Redesigning a helical minibinder against a fibronectin type III domain-containing protein

The binder covers a surface made mostly of the target's helices, with a short strand on one side and a proline-containing loop on the other. Lysines and arginines make much of it positively charged, but leucines and tyrosines lie between them, so it offers both charged and greasy footholds. The target is a fibronectin type III domain-containing protein from the Terrabacteria group, and the binder is a 71-residue minibinder. Every structure and every binding effect described here is computed, not measured, and any of them may be mistaken.

Target sequence: MTCRTTSSKRLKKLYSKNRAKLQADSKTESSRKLLPEAPQNLSFTATTDSVTVDWTAVDGATSYKVYRGADKVFYKEVTDPTCVLTDIAPDTPLTVNVTAVNEAGESPMSEIVTHTTAE

Starting binder: SKKERLYRRLLKIYEIEMDIIYLIISSKSSFSEEIENAIEDFLSYDNYTLDELKKAHKQFIKIMELIAAAA

In the starting model, the binder's helix 1 runs along the target's helices. Its Y14 hydrogen-bonds to target N18, and its Y22 packs against target K12 and Y15. Helix 2 adds L43 against target L14 and Y15, while E36 and E40 both form salt bridges with target R10. Each step below edits the running best, and an edit is carried forward only if predicted binding improves.

The first step makes Y7T/K28Q/N47W, touching helix 1 and two loops. Predicted binding is greatly reduced, so the starting design remains the running best. Y7 had packed on target S30, K33 and L34, K28 only grazed S8, and N47 used its backbone to hydrogen-bond to K33. The variant has no reliable modelled placement. Threonine is much smaller than tyrosine, which may cost contact with L34, but the three edits cannot be separated.

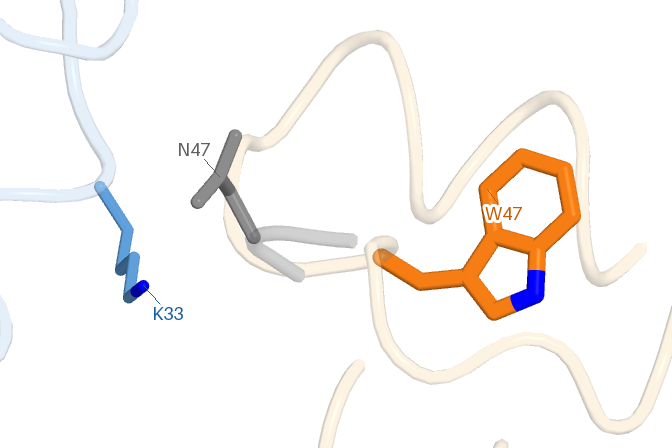
N47W laid onto the earlier pose, with the old side chain gray, the new one orange and target K33 blue. In every panel, a dashed line is a polar contact in that particular model; only those that persist from model to model count as bonds in the text.

Next comes Y48K, in a loop after helix 2. Predicted affinity is lower, and the edit is dropped. Y48 had hydrogen-bonded to both the side chain and the backbone of target N18 while packing on K21, L22 and D25. With lysine, the model no longer settles on a dependable arrangement. A likely reason is that lysine brings a positive charge close to target K21.

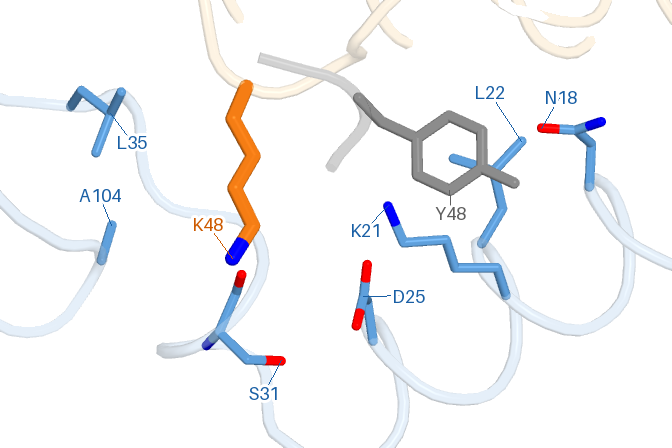
Y48K beside target N18, K21, L22 and D25.

The following step combines K3A/E36A/S44T, at helix 1, helix 2 and a loop. Together they are expected to help, and all three are carried forward. E36 gives up a hydrogen bond to target S7 and its salt bridge with R10, yet A36 now packs on T6 and L11. A3 meets E103, and T44 makes only a glancing contact with N18. The pose also shifts, and binder F31 gains a backbone pairing with T6. Perhaps a small nonpolar residue suits the spot near L11, with E40 still there to answer R10's charge, but no single edit can claim the gain.

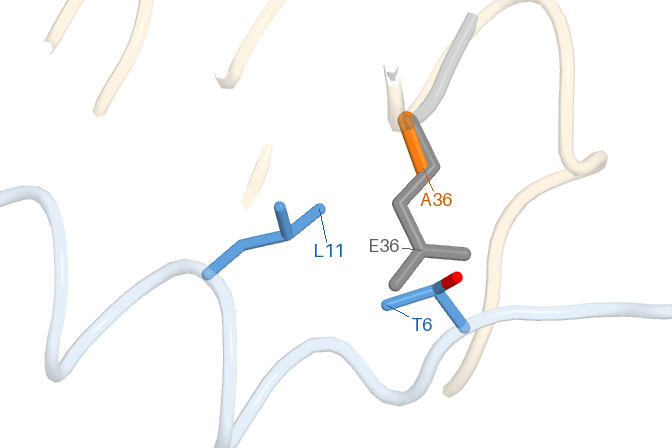
E36A near target T6 and L11, with the old binder laid onto the new pose.

E15L then changes the middle of helix 1. It is expected to hurt badly, and E15 stays. In this pose E15 touches target R19 and L22 only lightly, and the leucine variant has no trustworthy pose. Such light contacts do not explain so large a drop.

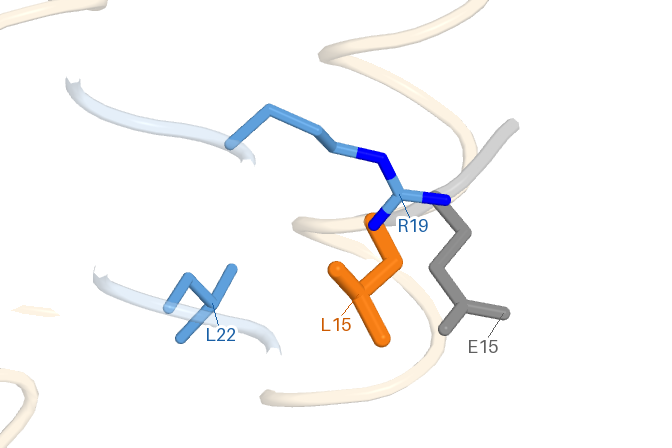
E15L near target R19 and L22.

The next pair is L43I/D51Q, on helix 2 and helix 3. Predicted binding is much reduced, and neither edit is kept. L43 packs on target L14, Y15 and N18; isoleucine keeps the first two but loses N18. Binder Y14 also loses its hydrogen bond to N18, and Y45 its backbone hydrogen bond to K21. Isoleucine is as greasy as leucine but differently branched, so shape may matter here. Position 51 has no steady target contact before or after, though its share in the result remains untested.

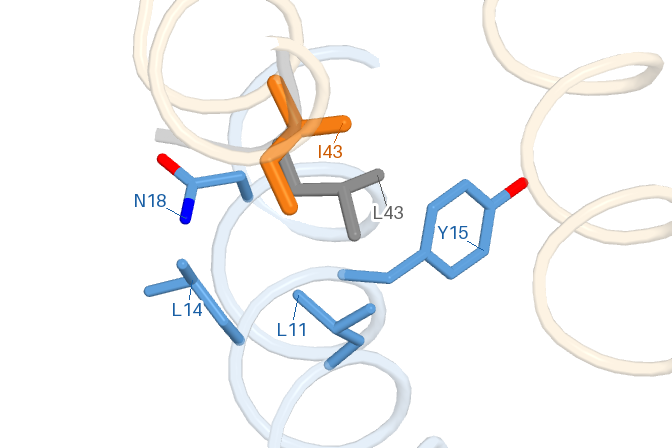
L43I near target L11, L14, Y15 and N18.

K28P alters the loop that follows helix 1. Predicted affinity is lower, and K28 is retained. The lysine's backbone hydrogen-bonds to target S8, whereas the proline's backbone turns to R4 in a shifted pose. Neighbouring S29 loses its backbone pairing with S8. Proline's ring restricts the backbone, which probably suits this loop poorly, since its contacts are made largely by backbone.

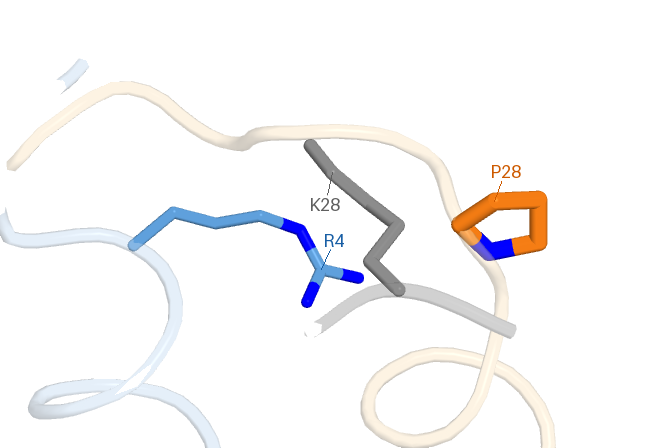
K28P near target R4.

Now D19N, in helix 1, swaps an acid for its neutral amide. Predicted binding is improved, and N19 joins the running best. D19 had formed a salt bridge with target R19. In the shifted pose, N19's side chain instead hydrogen-bonds to the backbone of K33 and L35, and it packs on L34 and L35. Binder E15 now packs on K33 and L34, in place of Y7. The inference is that an uncharged polar group suits this stretch of backbone better than a charge does.

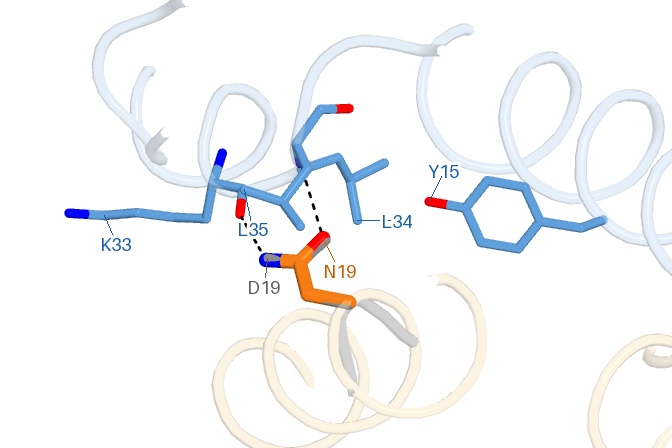
D19N near target Y15, K33, L34 and L35, with the old binder laid onto the new pose.

N19I tests a greasy side chain at the same place. It is expected to hurt, so N19 remains. Isoleucine cannot form the side-chain hydrogen bonds to the backbone of target K33 and L35, and it merely brushes Y15. The pose shifts again: E15 loses K33 and L34, and Y7 picks them up. Losing the polar group is the likeliest cause.

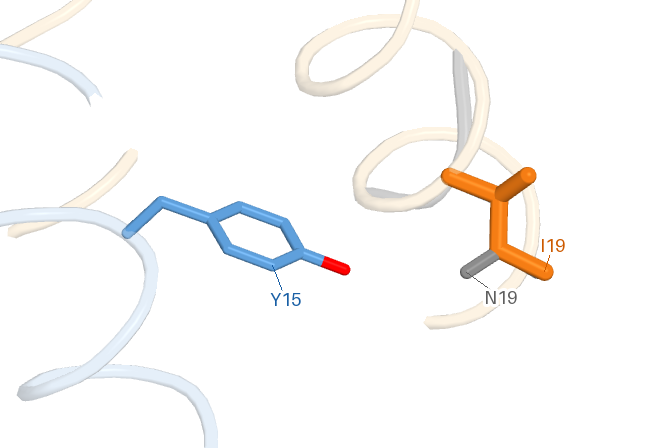
N19I near target Y15, with the old binder laid onto the new pose.

The next step is E15Y/Y48V, one edit in helix 1 and one in the loop after helix 2. Predicted affinity is higher, and both edits are carried forward. E15 had packed on target S30, K33 and L34. The binder's new Y15 keeps those contacts, adds L22 and T28, and hydrogen-bonds to T28. V48, by contrast, gives up Y48's hydrogen bonds to N18 and just grazes L22. The larger aromatic side chain at 15 plausibly accounts for the gain, though the pair was never split.

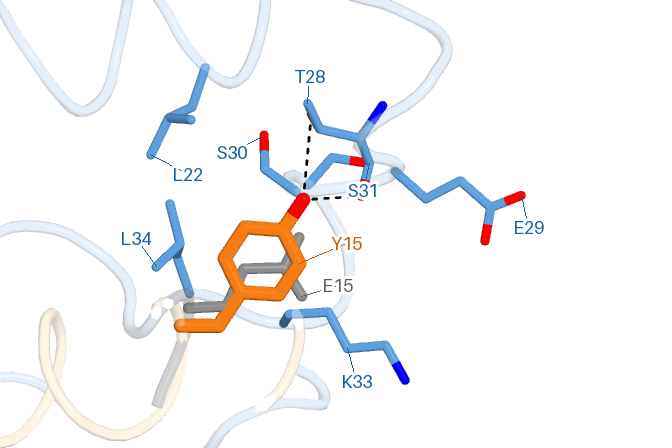
E15Y near target L22, T28, S30, K33 and L34.

L23R/S30G/E33L changes helix 1, the short strand and helix 2. Predicted binding is greatly reduced, and all three edits are discarded. L23 had packed on target L35 and P108, S30 lay lightly against T5 to S8, and E33 paired backbone to backbone with R4. No dependable pose emerges for the variant. Arginine's charge is a poor match for a nonpolar patch of leucine and proline, but the other two edits may contribute.

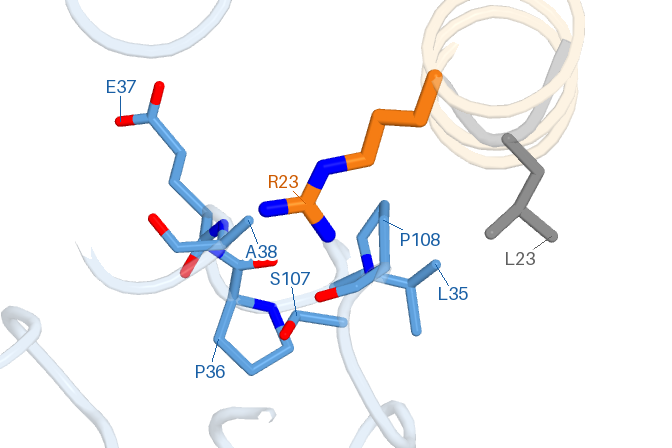
L23R laid onto the earlier pose, near target L35, P36, E37, A38 and P108.

L23A/I39V/L43I changes three greasy residues, one in helix 1 and two in helix 2. It is expected to hurt severely, and the running best stands. A23 has no steady target contact, V39 only skims L11, and I43 again loses N18. Binder Y14's hydrogen bond to N18 disappears as well. Less nonpolar bulk at 23 and 39 probably weakens the predicted interface, with the shares unknown.

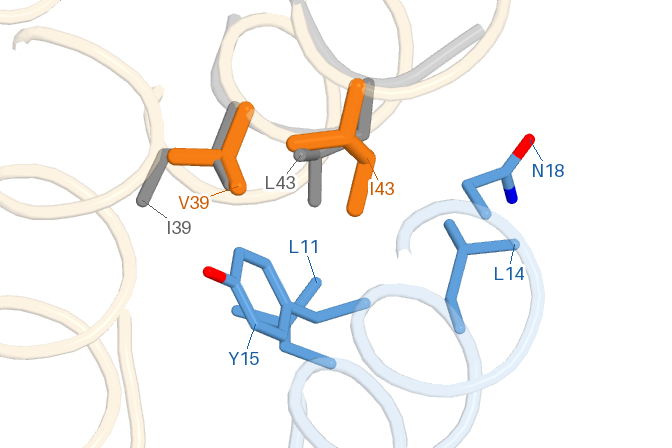
L43I and I39V near target L11, L14, Y15 and N18.

Y22R/F31Y/E40K spans helix 1, the strand and helix 2. Predicted affinity is far lower, and none of it is kept. Y22 had packed on target Y15, E37 and P108 and hydrogen-bonded to the backbone of A38. F31 had packed on S8 and L11, and E40 had held R10 in a salt bridge. The model cannot place the variant with any confidence. Lysine at 40 would set positive charge against R10, one likely problem among three edits.

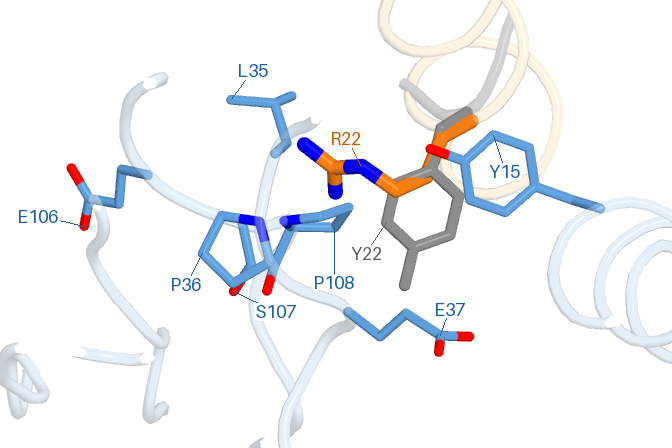
Y22R laid onto the earlier pose, near target Y15, P36, E37 and P108.

With Y15F/L23Q/L43I, two edits fall in helix 1 and one in helix 2. Predicted binding is much reduced, and the binder keeps Y15, L23 and L43. Phenylalanine lacks the hydroxyl that lets the binder's Y15 hydrogen-bond to target T28, and glutamine puts a polar group against L35 and P108. Either could matter, as could L43I; with no reliable pose, the blame cannot be divided.

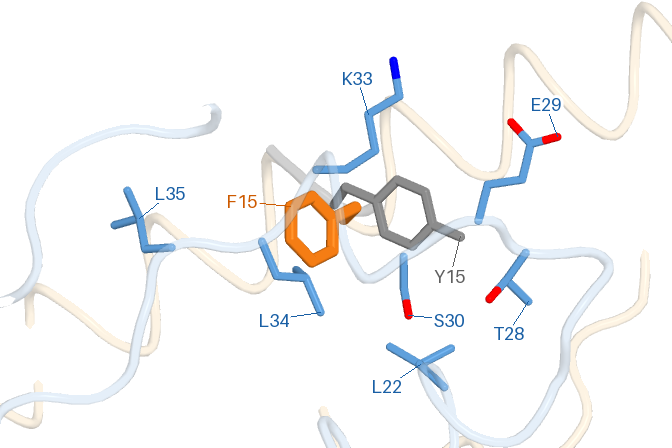
Y15F laid onto the earlier pose, near target L22, T28, S30, K33 and L34.

Y14F/F31Y/E33K again spans helix 1, the strand and helix 2. The set is expected to hurt badly and goes no further. Y14 had hydrogen-bonded to target N18 and packed on L22, F31 had packed on S8 and L11, and E33 had paired with R4 through its backbone. The variant's position is unresolved. Phenylalanine at 14 cannot make the side-chain hydrogen bond to N18, which may be part of the loss.

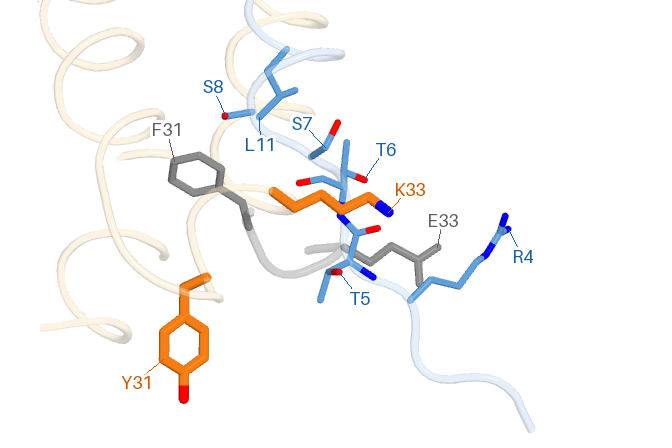
F31Y and E33K laid onto the earlier pose, near target R4, T6, S8 and L11.

I39V/L43F/V48T reshapes helix 2 and the loop after it. Predicted binding is reduced, and the running best is unchanged. F43 actually keeps target L14, Y15 and N18 and adds a backbone hydrogen bond to N18. However, V39 hardly reaches L11, T48 has no steady contact, and binder M18 loses N18 and R19. The bulkier ring at 43 may disturb its neighbours, but the three edits remain entangled.

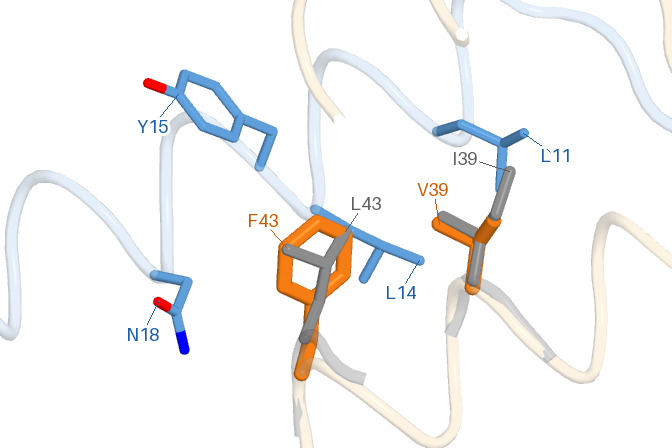
L43F and I39V near target L11, L14, Y15 and N18.

N19D restores the acid in helix 1, now with tyrosine at binder position 15. Predicted affinity is far lower, so N19 stays. D19 returns to a salt bridge with target R19 and a hydrogen bond to target Y15, giving up the backbone of K33 and L35. The binder's Y15 also loses S30 and K33. The negative charge is probably drawn to R19, at the expense of the contacts around K33.

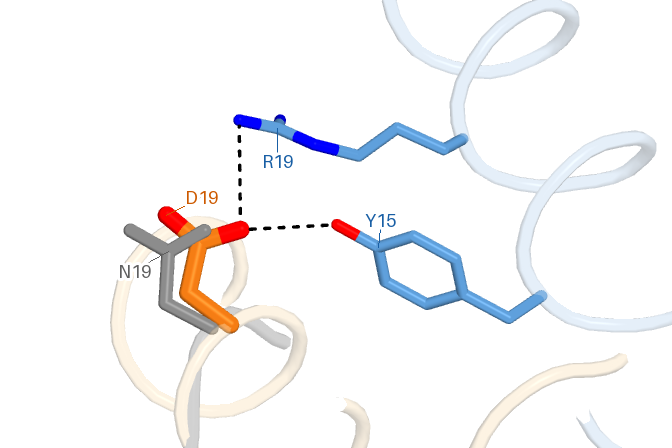
N19D near target Y15 and R19, with the old binder laid onto the new pose.

L23F enlarges the greasy residue near the end of helix 1. Predicted binding is reduced, and L23 is kept. Phenylalanine still packs on target L35 and P108 and even adds S107. The contacts alone therefore don't explain the loss, though the extra bulk may fit poorly.

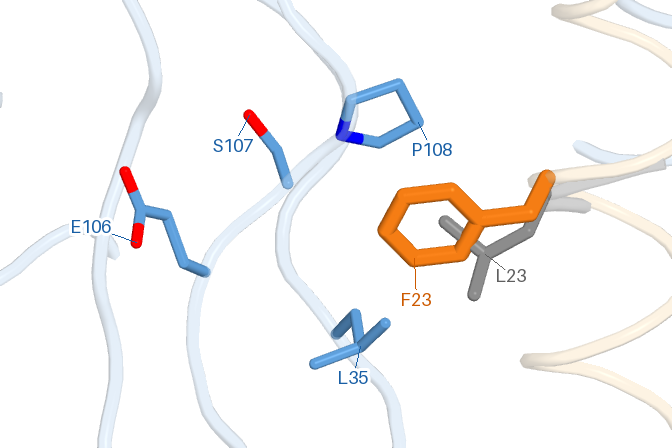
L23F near target L35, S107 and P108.

L23G removes that side chain altogether. It is expected to hurt severely, and leucine remains. Glycine has nothing with which to pack on target L35 and P108, and the model finds no convincing pose. Losing that nonpolar contact is the simplest explanation.

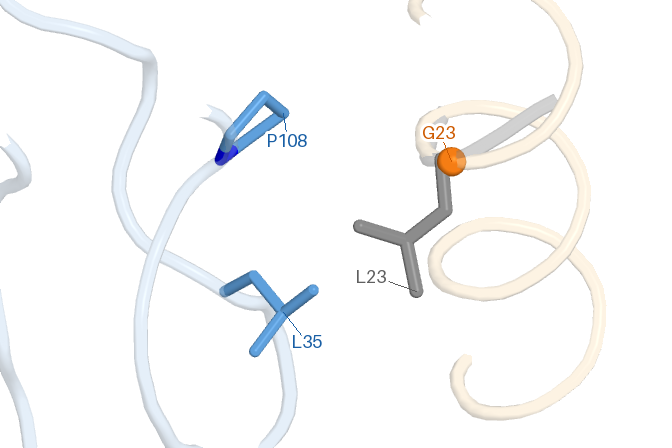
L23G laid onto the earlier pose, near target L35 and P108.

The overall best is thus the design from the E15Y/Y48V step, which carries K3A/E15Y/D19N/E36A/S44T/Y48V. Its predicted binding is far better than the starting design's.

Final binder: SKAERLYRRLLKIYYIEMNIIYLIISSKSSFSEEIANAIEDFLTYDNVTLDELKKAHKQFIKIMELIAAAA

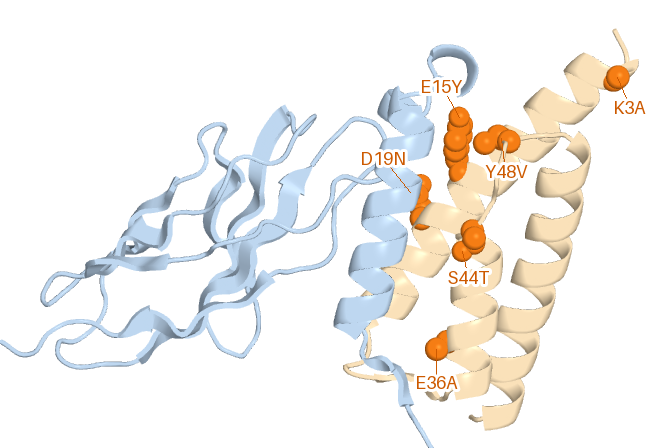
The whole final complex, with the target pale blue, the binder pale orange and the side chains that differ from the start shown as orange spheres.

Taken together, the predictions favor a binder whose helix 1 carries much of the interface. Position 19 has the clearest lesson: it wants a neutral, polar asparagine that reaches the backbone of target K33 and L35, and both aspartate and isoleucine are predicted to be worse. Position 23 wants leucine against L35 and P108, since glycine and phenylalanine each lower predicted affinity on their own. At position 15, tyrosine looks favorable beside T28 and L34, although it arrived together with Y48V.

Other lessons are looser, because they rest on combined edits. Leucine at 43 appears to suit L14, Y15 and N18, and every set that replaced it fared worse. A small alanine at 36 is compatible with L11, while glutamate at 40 offers R10 an opposite charge. Tyrosines at 14 and 22 and phenylalanine at 31 are sensible to keep, though none was tested alone. What to avoid is proline at 28, lysine at 48 near K21, and, more tentatively, charged or polar side chains against the L35 and P108 patch.